# Antibody substitutions at the KH domain of rat far upstream element-binding protein 2

An arginine in a glycine-rich loop marks this site on the target, a KH domain of rat far upstream element-binding protein 2. The binder was an antibody Fv. All structures and binding effects were predicted by computation, and none was measured.

Target: GGEMTFSIPTHKCGLVIGRGGENVKAINQQTGAFVEISRQLPPNGDPNFKLFVIRGSPQQIDHAKQLI

Starting Fv: VH: EVQLVESGGGLVQPGGSLRLSCAASGYTFSDYAMNWVRQAPGKGLEWVGRIIPQYRFDQYSGKFKGRFTISADTSKNTAYLQMNSLRAEDTAVYYCARLPTGDDDDSDVWGQGTLVTVSS VL: DIQMTQSPSSLSASVGDRVTITCRSSQSLLDSDGDNYLEWYQQKPGKAPKLLIYKASNLQSGVPSRFSGSGSGTDFTLTISSLQPEDFATYYCFQHVTDVGTFGQGTKVEIK

Predicted starting complex, target first:
């Protein structure tokens, strides 16, 4: 498996994740990937962004990116 | 069977810091959002924020952003509320709670609450 | 944050009365999925809150049928059809249509 990181504006994170995580849970179940927020800080510690990590095979990562 | 137990409350001076813990049992901790809700003596309920532990996604009421930090340790089934630069108006009972979400729309589990008193 | 305003702030009532509490939000609580993300809670002194109604109109398991919720969008109502002695409490609405939740200021229902 591999991983990819990407930034999402903090105010859009709720739309990606869902109120209780249901959107990301559905993405993980549908694709086989594992999506989560990275422990790494965003560039320059910018509080307006969160870093997301997608782990999986290249196909799983691509599929998860498309659903996001 | 689902239980939430807060701890770590107590007396602290203004400007001080305190970390509250919420120990969870009886369910898969990482799958559900954990909320912190406070209530000053004689006052109404105030939502502080929440974390979705599996994704480490923390969210806050604008009033508390910058002073309070919510975190979780999934290996210990425990959520935390780190409170810094405490003021007298932060005196309250602090609850952790599993509240309704999109796919768990009737969740209603609260801890007993832990009292934080900020006084000189 | 979405503002939540309850009316009245307090009321006095007798056992058997019909009680109506309203909650108004500064933004719509109706999501694109067709649900209103608004709960009603009951709280008695010294106790944690208890969920009565979820998604505006759904009665929580174990809550008596005299409680009902109605409304959509920005205006919501909790109704107690025949007030009982155990219903003297403070009631809160709560929204979570966005990623930041908000409680109303509460409505205290007192014995007349």
């Amino acid at each position: 498996g591999g991983e990819m990181t990407f930034s999402i504006p903090t105010h859009k994170c709720g739309l990606v994740i869902g109120r209780g995580g249901e959107n990301v849970k559905a993405i993980n179940q549908q694709t086989g990937a594992f999506v989560e927020i990275s422990r790494q800080l965003p560039p320059n510690g910018d509080p307006n962004f969160k870093l997301f990590v997608i782990r999986g095979s290249p196909q799983q990562i691509d599929h998860a990116k498309q659903l996001i | 069977e689902v239980q939430l137990v807060e701890s770590g409350g107590g007396l602290v001076q203004p400007g001080g810091s305190l970390r509250l813990s919420c120990a969870a049992s009886g369910y898969t901790f990482s799958d559900y959002a954990m909320n912190w809700v406070r209530q000053a003596p004689g006052k109404g309920l105030e939502w502080v924020g929440r974390i979705i532990p599996q994704y480490r996604f923390d969210q806050y009421s604008g009033k508390f952003k910058g002073r309070f930090t919510i975190s979780a340790d999934t290996s210990k089934n425990t959520a935390y509320l780190q409170m810094n630069s405490l003021r007298a108006e932060d005196t309250a009972v602090y609850y952790c709670a599993r509240l309704p979400t999109g796919d768990d729309d009737d969740s209603d589990v609260w801890g007993q609450g832990t009292l934080v008193t900020v006084s000189s | 944050d979405i503002q939540m305003t309850q009316s009245p702030s307090s009321l006095s009532a007798s056992v058997g009365d019909r009680v109506t509490i309203t909650c108004r939000s500064s933004q719509s609580l109706l999501d694109s999925d067709g649900d209103n993300y608004l709960e009603w809670y009951q709280q008695k002194p010294g106790k944690a809150p208890k969920l009565l109604i979820y998604k505006a109109s759904n009665l929580q398991s174990g809550v008596p049928s005299r409680f009902s919720g109605s409304g959509s969008g920005t205006d919501f109502t909790l109704t107690i059809s025949s007030l009982q002695p155990e219903d003297f409490a403070t009631y809160y609405c709560f929204q979570h249509v966005t990623d930041v939740g908000t409680f109303g200021q509460g409505t205290k229902v007192e014995i007349k």

Numbering is sequential along each chain. Initially, that arginine, target R19, contacted heavy-chain R50 and light-chain D31, Y37, H96 and V97. Heavy-chain CDR-H2 lay across the adjoining helices and strands, and CDR-H3 approached target G20 and E22. Each variant was compared with its parent, the best design up to that point.

## Heavy-chain G102->F and D103->N

Heavy-chain G102->F with D103->N left predicted binding essentially unchanged. N103 removed a like-charge pairing with target E22 and hydrogen-bonded to the target G20 backbone, while heavy-chain D104 gained a salt bridge to target K25. Position 102 made no stable contact either way. These apparent gains brought no net benefit, and the parent was retained.

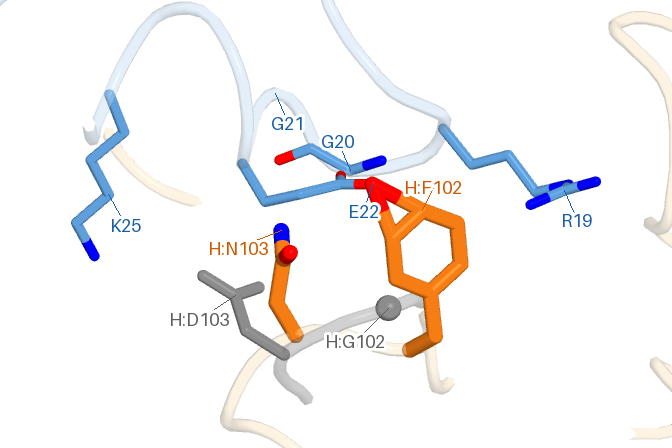
Heavy-chain G102->F and D103->N near target G20, E22 and K25, with old side chains gray, new ones orange and target residues blue. In every panel, a dashed line is a polar contact in that particular model; the description keeps to bonds found in a majority of the models.

## Light-chain V97->K

With light-chain V97->K, the modelled interaction stayed about the same. This CDR-L3 position hydrogen-bonded to target R19 through its backbone, which lysine could do as well as valine. The substitution was not adopted.

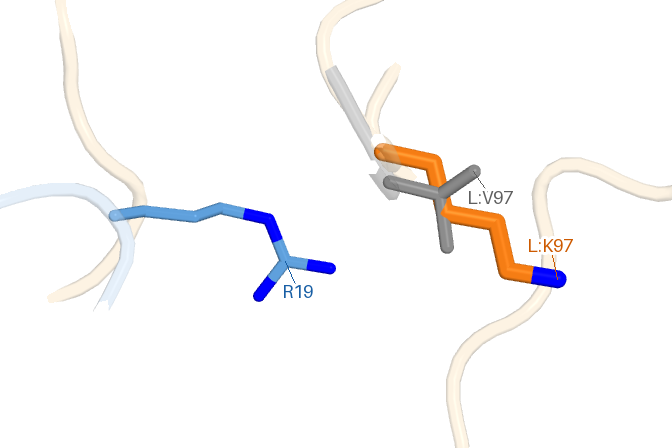
Light-chain V97->K beside target R19.

## Heavy-chain I52->W and Y55->F

Combining heavy-chain I52->W and Y55->F weakened predicted binding. In the parent, I52 lay against target G20 and G21, and Y55 against target G21, V24 and E36. The variant could not be placed reliably and was dropped. Crowding by tryptophan and loss of the tyrosine hydroxyl were both possible causes.

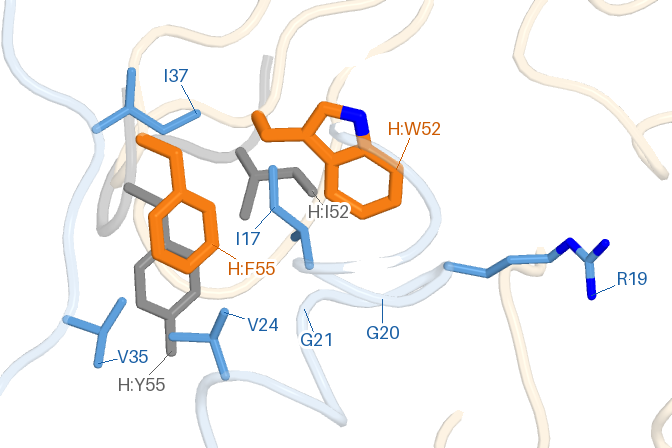
Heavy-chain I52->W and Y55->F near target G20, G21, V24 and I37.

## Light-chain V97->Y

Light-chain V97->Y made the modelled interaction weaker. No dependable binding arrangement emerged, leaving the fate of the backbone bond to target R19 unknown. Since flexible lysine had been tolerated, a rigid ring may have fitted poorly. Valine stayed.

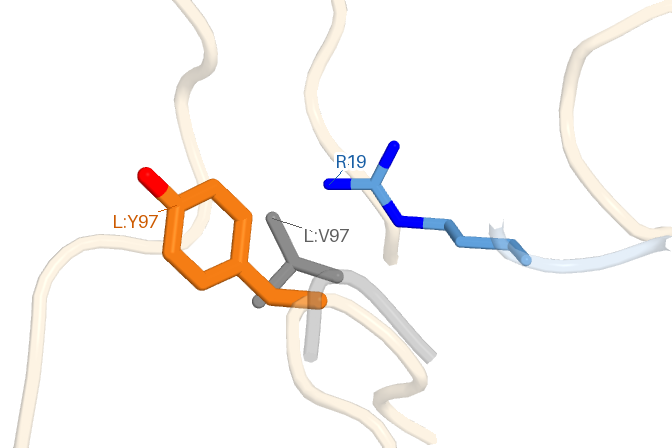
Light-chain V97->Y beside target R19.

## Heavy-chain A33->Y and G102->R

Predicted binding was weaker with heavy-chain A33->Y and G102->R. A33, in CDR-H1, had only grazed target R19, and G102 had no persistent partner. The variant's position on the target was too uncertain to explain the loss, and it was discarded.

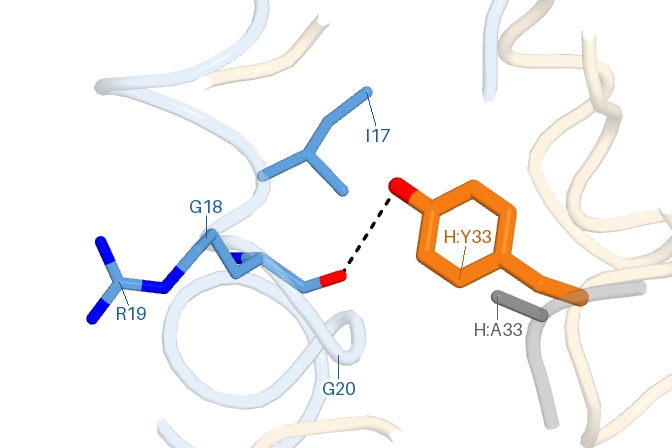
Heavy-chain A33->Y near target I17, G18, R19 and G20.

## Heavy-chain A33->Y and D103->R

Heavy-chain A33->Y paired with D103->R made predicted binding much stronger. R103 formed a salt bridge with target E22, replacing repulsion with attraction, while Y33 lightly brushed target I17 through G20. Heavy-chain D58 added a backbone hydrogen bond to target K50, although heavy-chain I52 and Y55 lost packing on the loop glycines. Charge reversal was a plausible explanation, but neither substitution was tested alone. This variant became the parent.

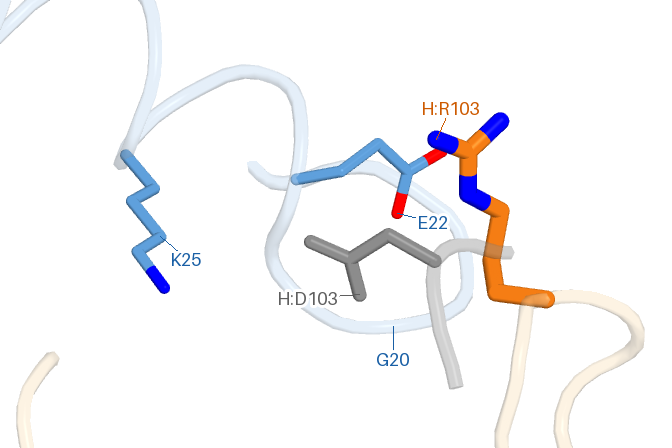
Heavy-chain D103->R near target G20, E22 and K25.

## Light-chain Y37->F

The modelled interaction got weaker with light-chain Y37->F. Either ring rested against target R19, and heavy-chain Y33 gained packing on target G20, so the contacts did not explain the decline. The hydroxyl may have helped organize the arginine's surroundings. Tyrosine was kept.

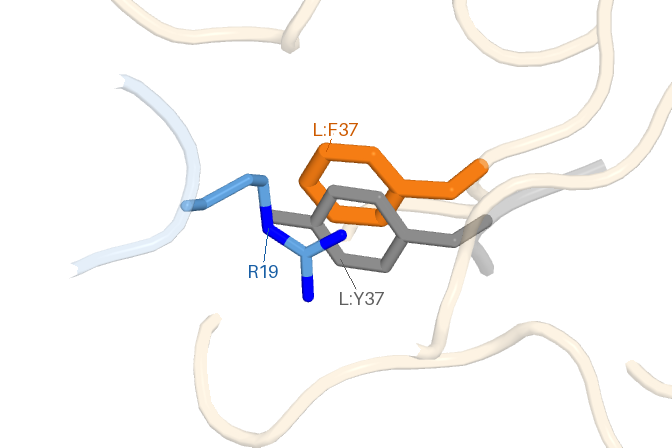
Light-chain Y37->F beside target R19.

## Heavy-chain R56->Y

Heavy-chain R56->Y strengthened predicted binding. R56 had formed a salt bridge with target E36 but sat close to the positive charge of target R39. Tyrosine gave up the bridge and still packed against R39, while heavy-chain Y55 gained contact with target K25. Relief of repulsion probably helped outweigh the lost bridge. The substitution was carried forward.

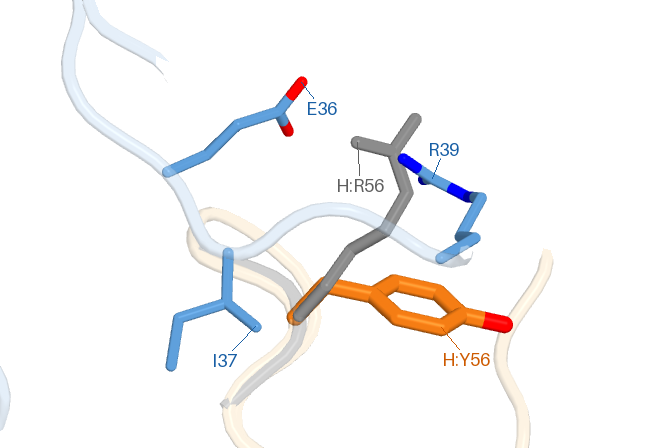
Heavy-chain R56->Y near target E36, I37 and R39.

## Heavy-chain Q54->L and light-chain D31->Y

Together, heavy-chain Q54->L and light-chain D31->Y gave a stronger modelled interaction. Q54 had only skimmed target F34 and E36, whereas leucine made hydrophobic contact with F34, as did neighboring Y55. Light-chain Y31 packed against target R19 in place of a salt bridge; aromatic rings suit arginine's flat, charged end. Heavy-chain T101 and light-chain H96 also gained hydrogen bonds to R19. Both substitutions entered the parent, their separate contributions unresolved.

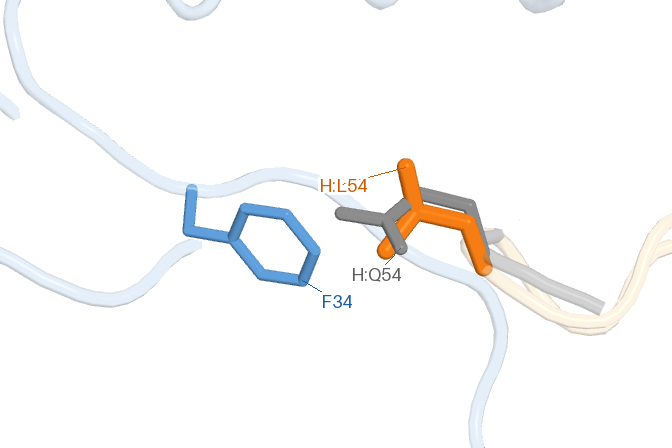
Heavy-chain Q54->L beside target F34.

## Heavy-chain T101->D and R103->D

Predicted binding was far weaker after heavy-chain T101->D and R103->D. Both original residues had packed on target R19 and G20, and R103 had paired with target E22. No reliable complex was obtained. Added negative charge near E22 was a plausible cause, and the pair was rejected.

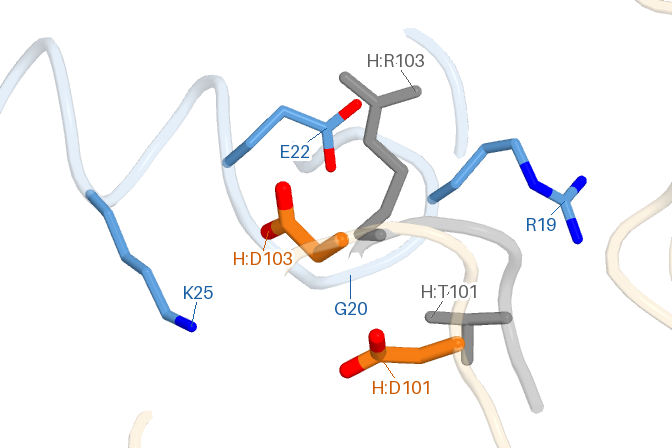
Heavy-chain T101->D and R103->D near target R19, G20, E22 and K25.

## Light-chain V97->F and D99->F

Light-chain V97->F with D99->F greatly weakened the modelled interaction. F97 kept the backbone bond to target R19, and F99 packed on target G14 and R19, where aspartate had been peripheral. However, the hydrogen bonds to R19 recently gained by heavy-chain T101 and light-chain H96 disappeared. The added bulk may have disturbed the arginine's fit. Neither substitution was kept.

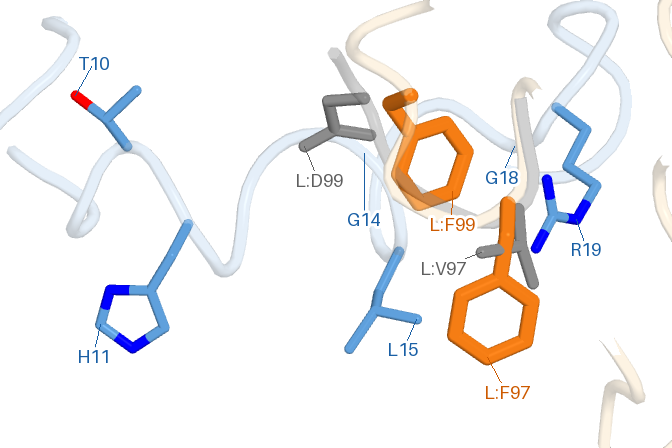
Light-chain V97->F and D99->F near target G14, G18 and R19.

## Heavy-chain I52->T

Heavy-chain I52->T produced much weaker predicted binding. Isoleucine had only lightly touched target G20 and G21, and threonine made no lasting contact. Heavy-chain Y33 gained packing and a hydrogen bond at G20, while heavy-chain T101 lost packing on target R19. This suggested that isoleucine helped position its neighbors, and it was retained.

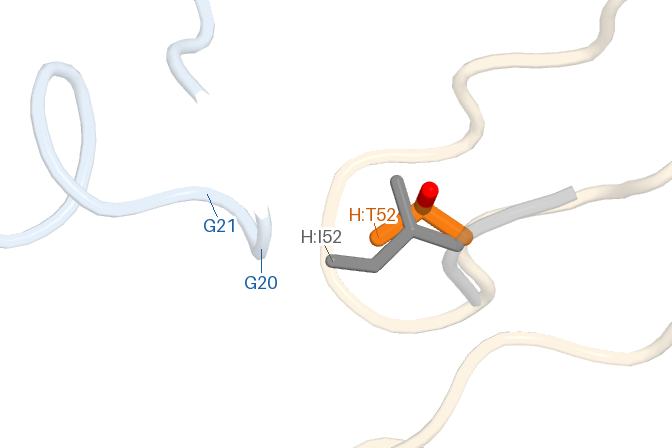
Heavy-chain I52->T near target G20 and G21.

## Heavy-chain T101->D

On its own, heavy-chain T101->D made the modelled interaction far weaker. Threonine had packed on target R19 and G20 and bonded to R19 through its backbone; aspartate hardly reached either. Heavy-chain R103 also lost its R19 packing and its salt bridge to target E22. The acid apparently unsettled CDR-H3 despite the nearby positive charge of R19. The parent stood.

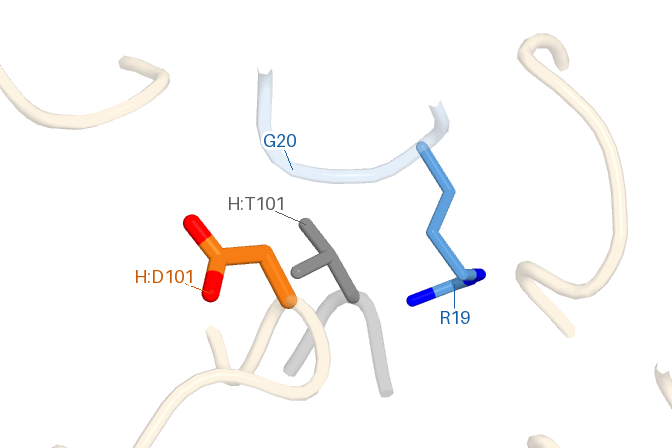
Heavy-chain T101->D near target R19 and G20.

## Heavy-chain L54->K and T101->E

With heavy-chain L54->K and T101->E, predicted binding was again much weaker. Charged residues replaced the leucine on target F34 and the threonine on target R19 and G20, and the complex could not be modelled with confidence. The result was consistent with acids being unsuitable at 101, although lysine may have contributed. Both were discarded.

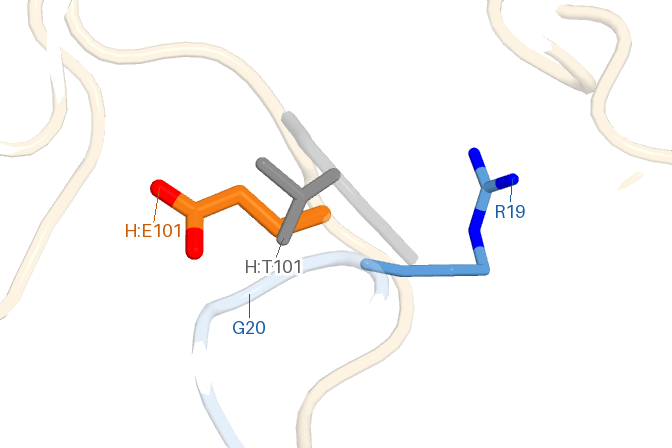
Heavy-chain T101->E near target R19 and G20.

## Heavy-chain Y55->F

The modelled interaction became far weaker with heavy-chain Y55->F alone. Phenylalanine preserved packing on target G21, V24 and K25 and the backbone bond to target I37. It lost target F34, however, and heavy-chain F57 lost target G14. The hydroxyl may have helped seat CDR-H2, though these changes only partly explained so large an effect. Tyrosine remained.

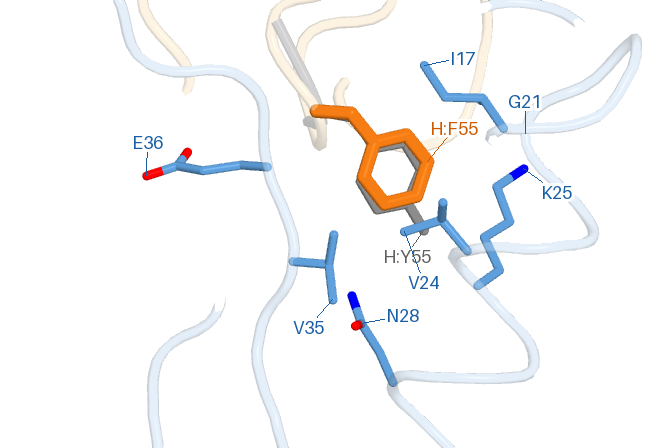
Heavy-chain Y55->F near target G21, V24, K25 and N28.

## Heavy-chain D31->Y and light-chain Y37->P

Heavy-chain D31->Y plus light-chain Y37->P sharply weakened predicted binding. Heavy-chain Y31 lost aspartate's faint contact with target G20. Light-chain P37 still touched target R19, but light-chain H96 lost its hydrogen bonding to that arginine and heavy-chain T101 its packing. Removing the light-chain ring may have loosened the pocket, though its effect was not isolated. The pair was not adopted.

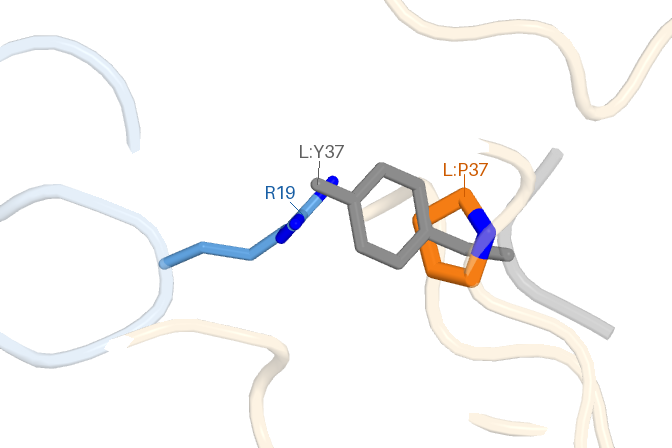
Light-chain Y37->P beside target R19.

## Final design

The best design carried heavy-chain A33->Y, Q54->L, R56->Y and D103->R, and light-chain D31->Y. Its interface was modelled with confidence, and its predicted binding was much stronger than that of the starting Fv.

Final Fv: VH: EVQLVESGGGLVQPGGSLRLSCAASGYTFSDYYMNWVRQAPGKGLEWVGRIIPLYYFDQYSGKFKGRFTISADTSKNTAYLQMNSLRAEDTAVYYCARLPTGRDDDSDVWGQGTLVTVSS VL: DIQMTQSPSSLSASVGDRVTITCRSSQSLLYSDGDNYLEWYQQKPGKAPKLLIYKASNLQSGVPSRFSGSGSGTDFTLTISSLQPEDFATYYCFQHVTDVGTFGQGTKVEIK

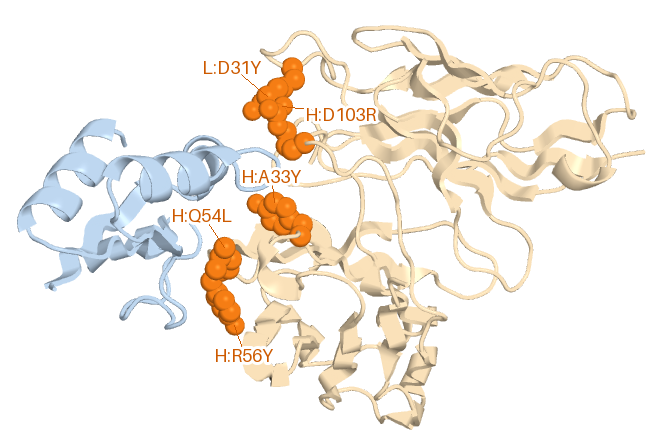
The final complex, with the target pale blue, the binder pale orange and side chains that differ from the start as orange spheres.

## What the predictions favored

Around target R19, the predictions favored tyrosines at light-chain 31 and 37, hydrogen bonds from light-chain H96 and the light-chain 97 backbone, and a small, neutral threonine at heavy-chain 101. Target E22 was best matched by arginine at heavy-chain 103, introduced together with heavy-chain Y33.

In heavy-chain CDR-H2, the favored design placed hydrophobic L54 on target F34, Y55 across the helix bearing target V24 and K25, and neutral, aromatic Y56 against target R39. Heavy-chain F57 covered target C13, G14, I17 and I37, and heavy-chain D58 paired with target K50, although neither was varied.

The predictions argued against acids at heavy-chain 101, aromatic rings at light-chain 97, replacing heavy-chain I52, and removing the hydroxyl of heavy-chain Y55 or light-chain Y37. They favored preserving the fit around target R19 over adding bulk or negative charge beside it.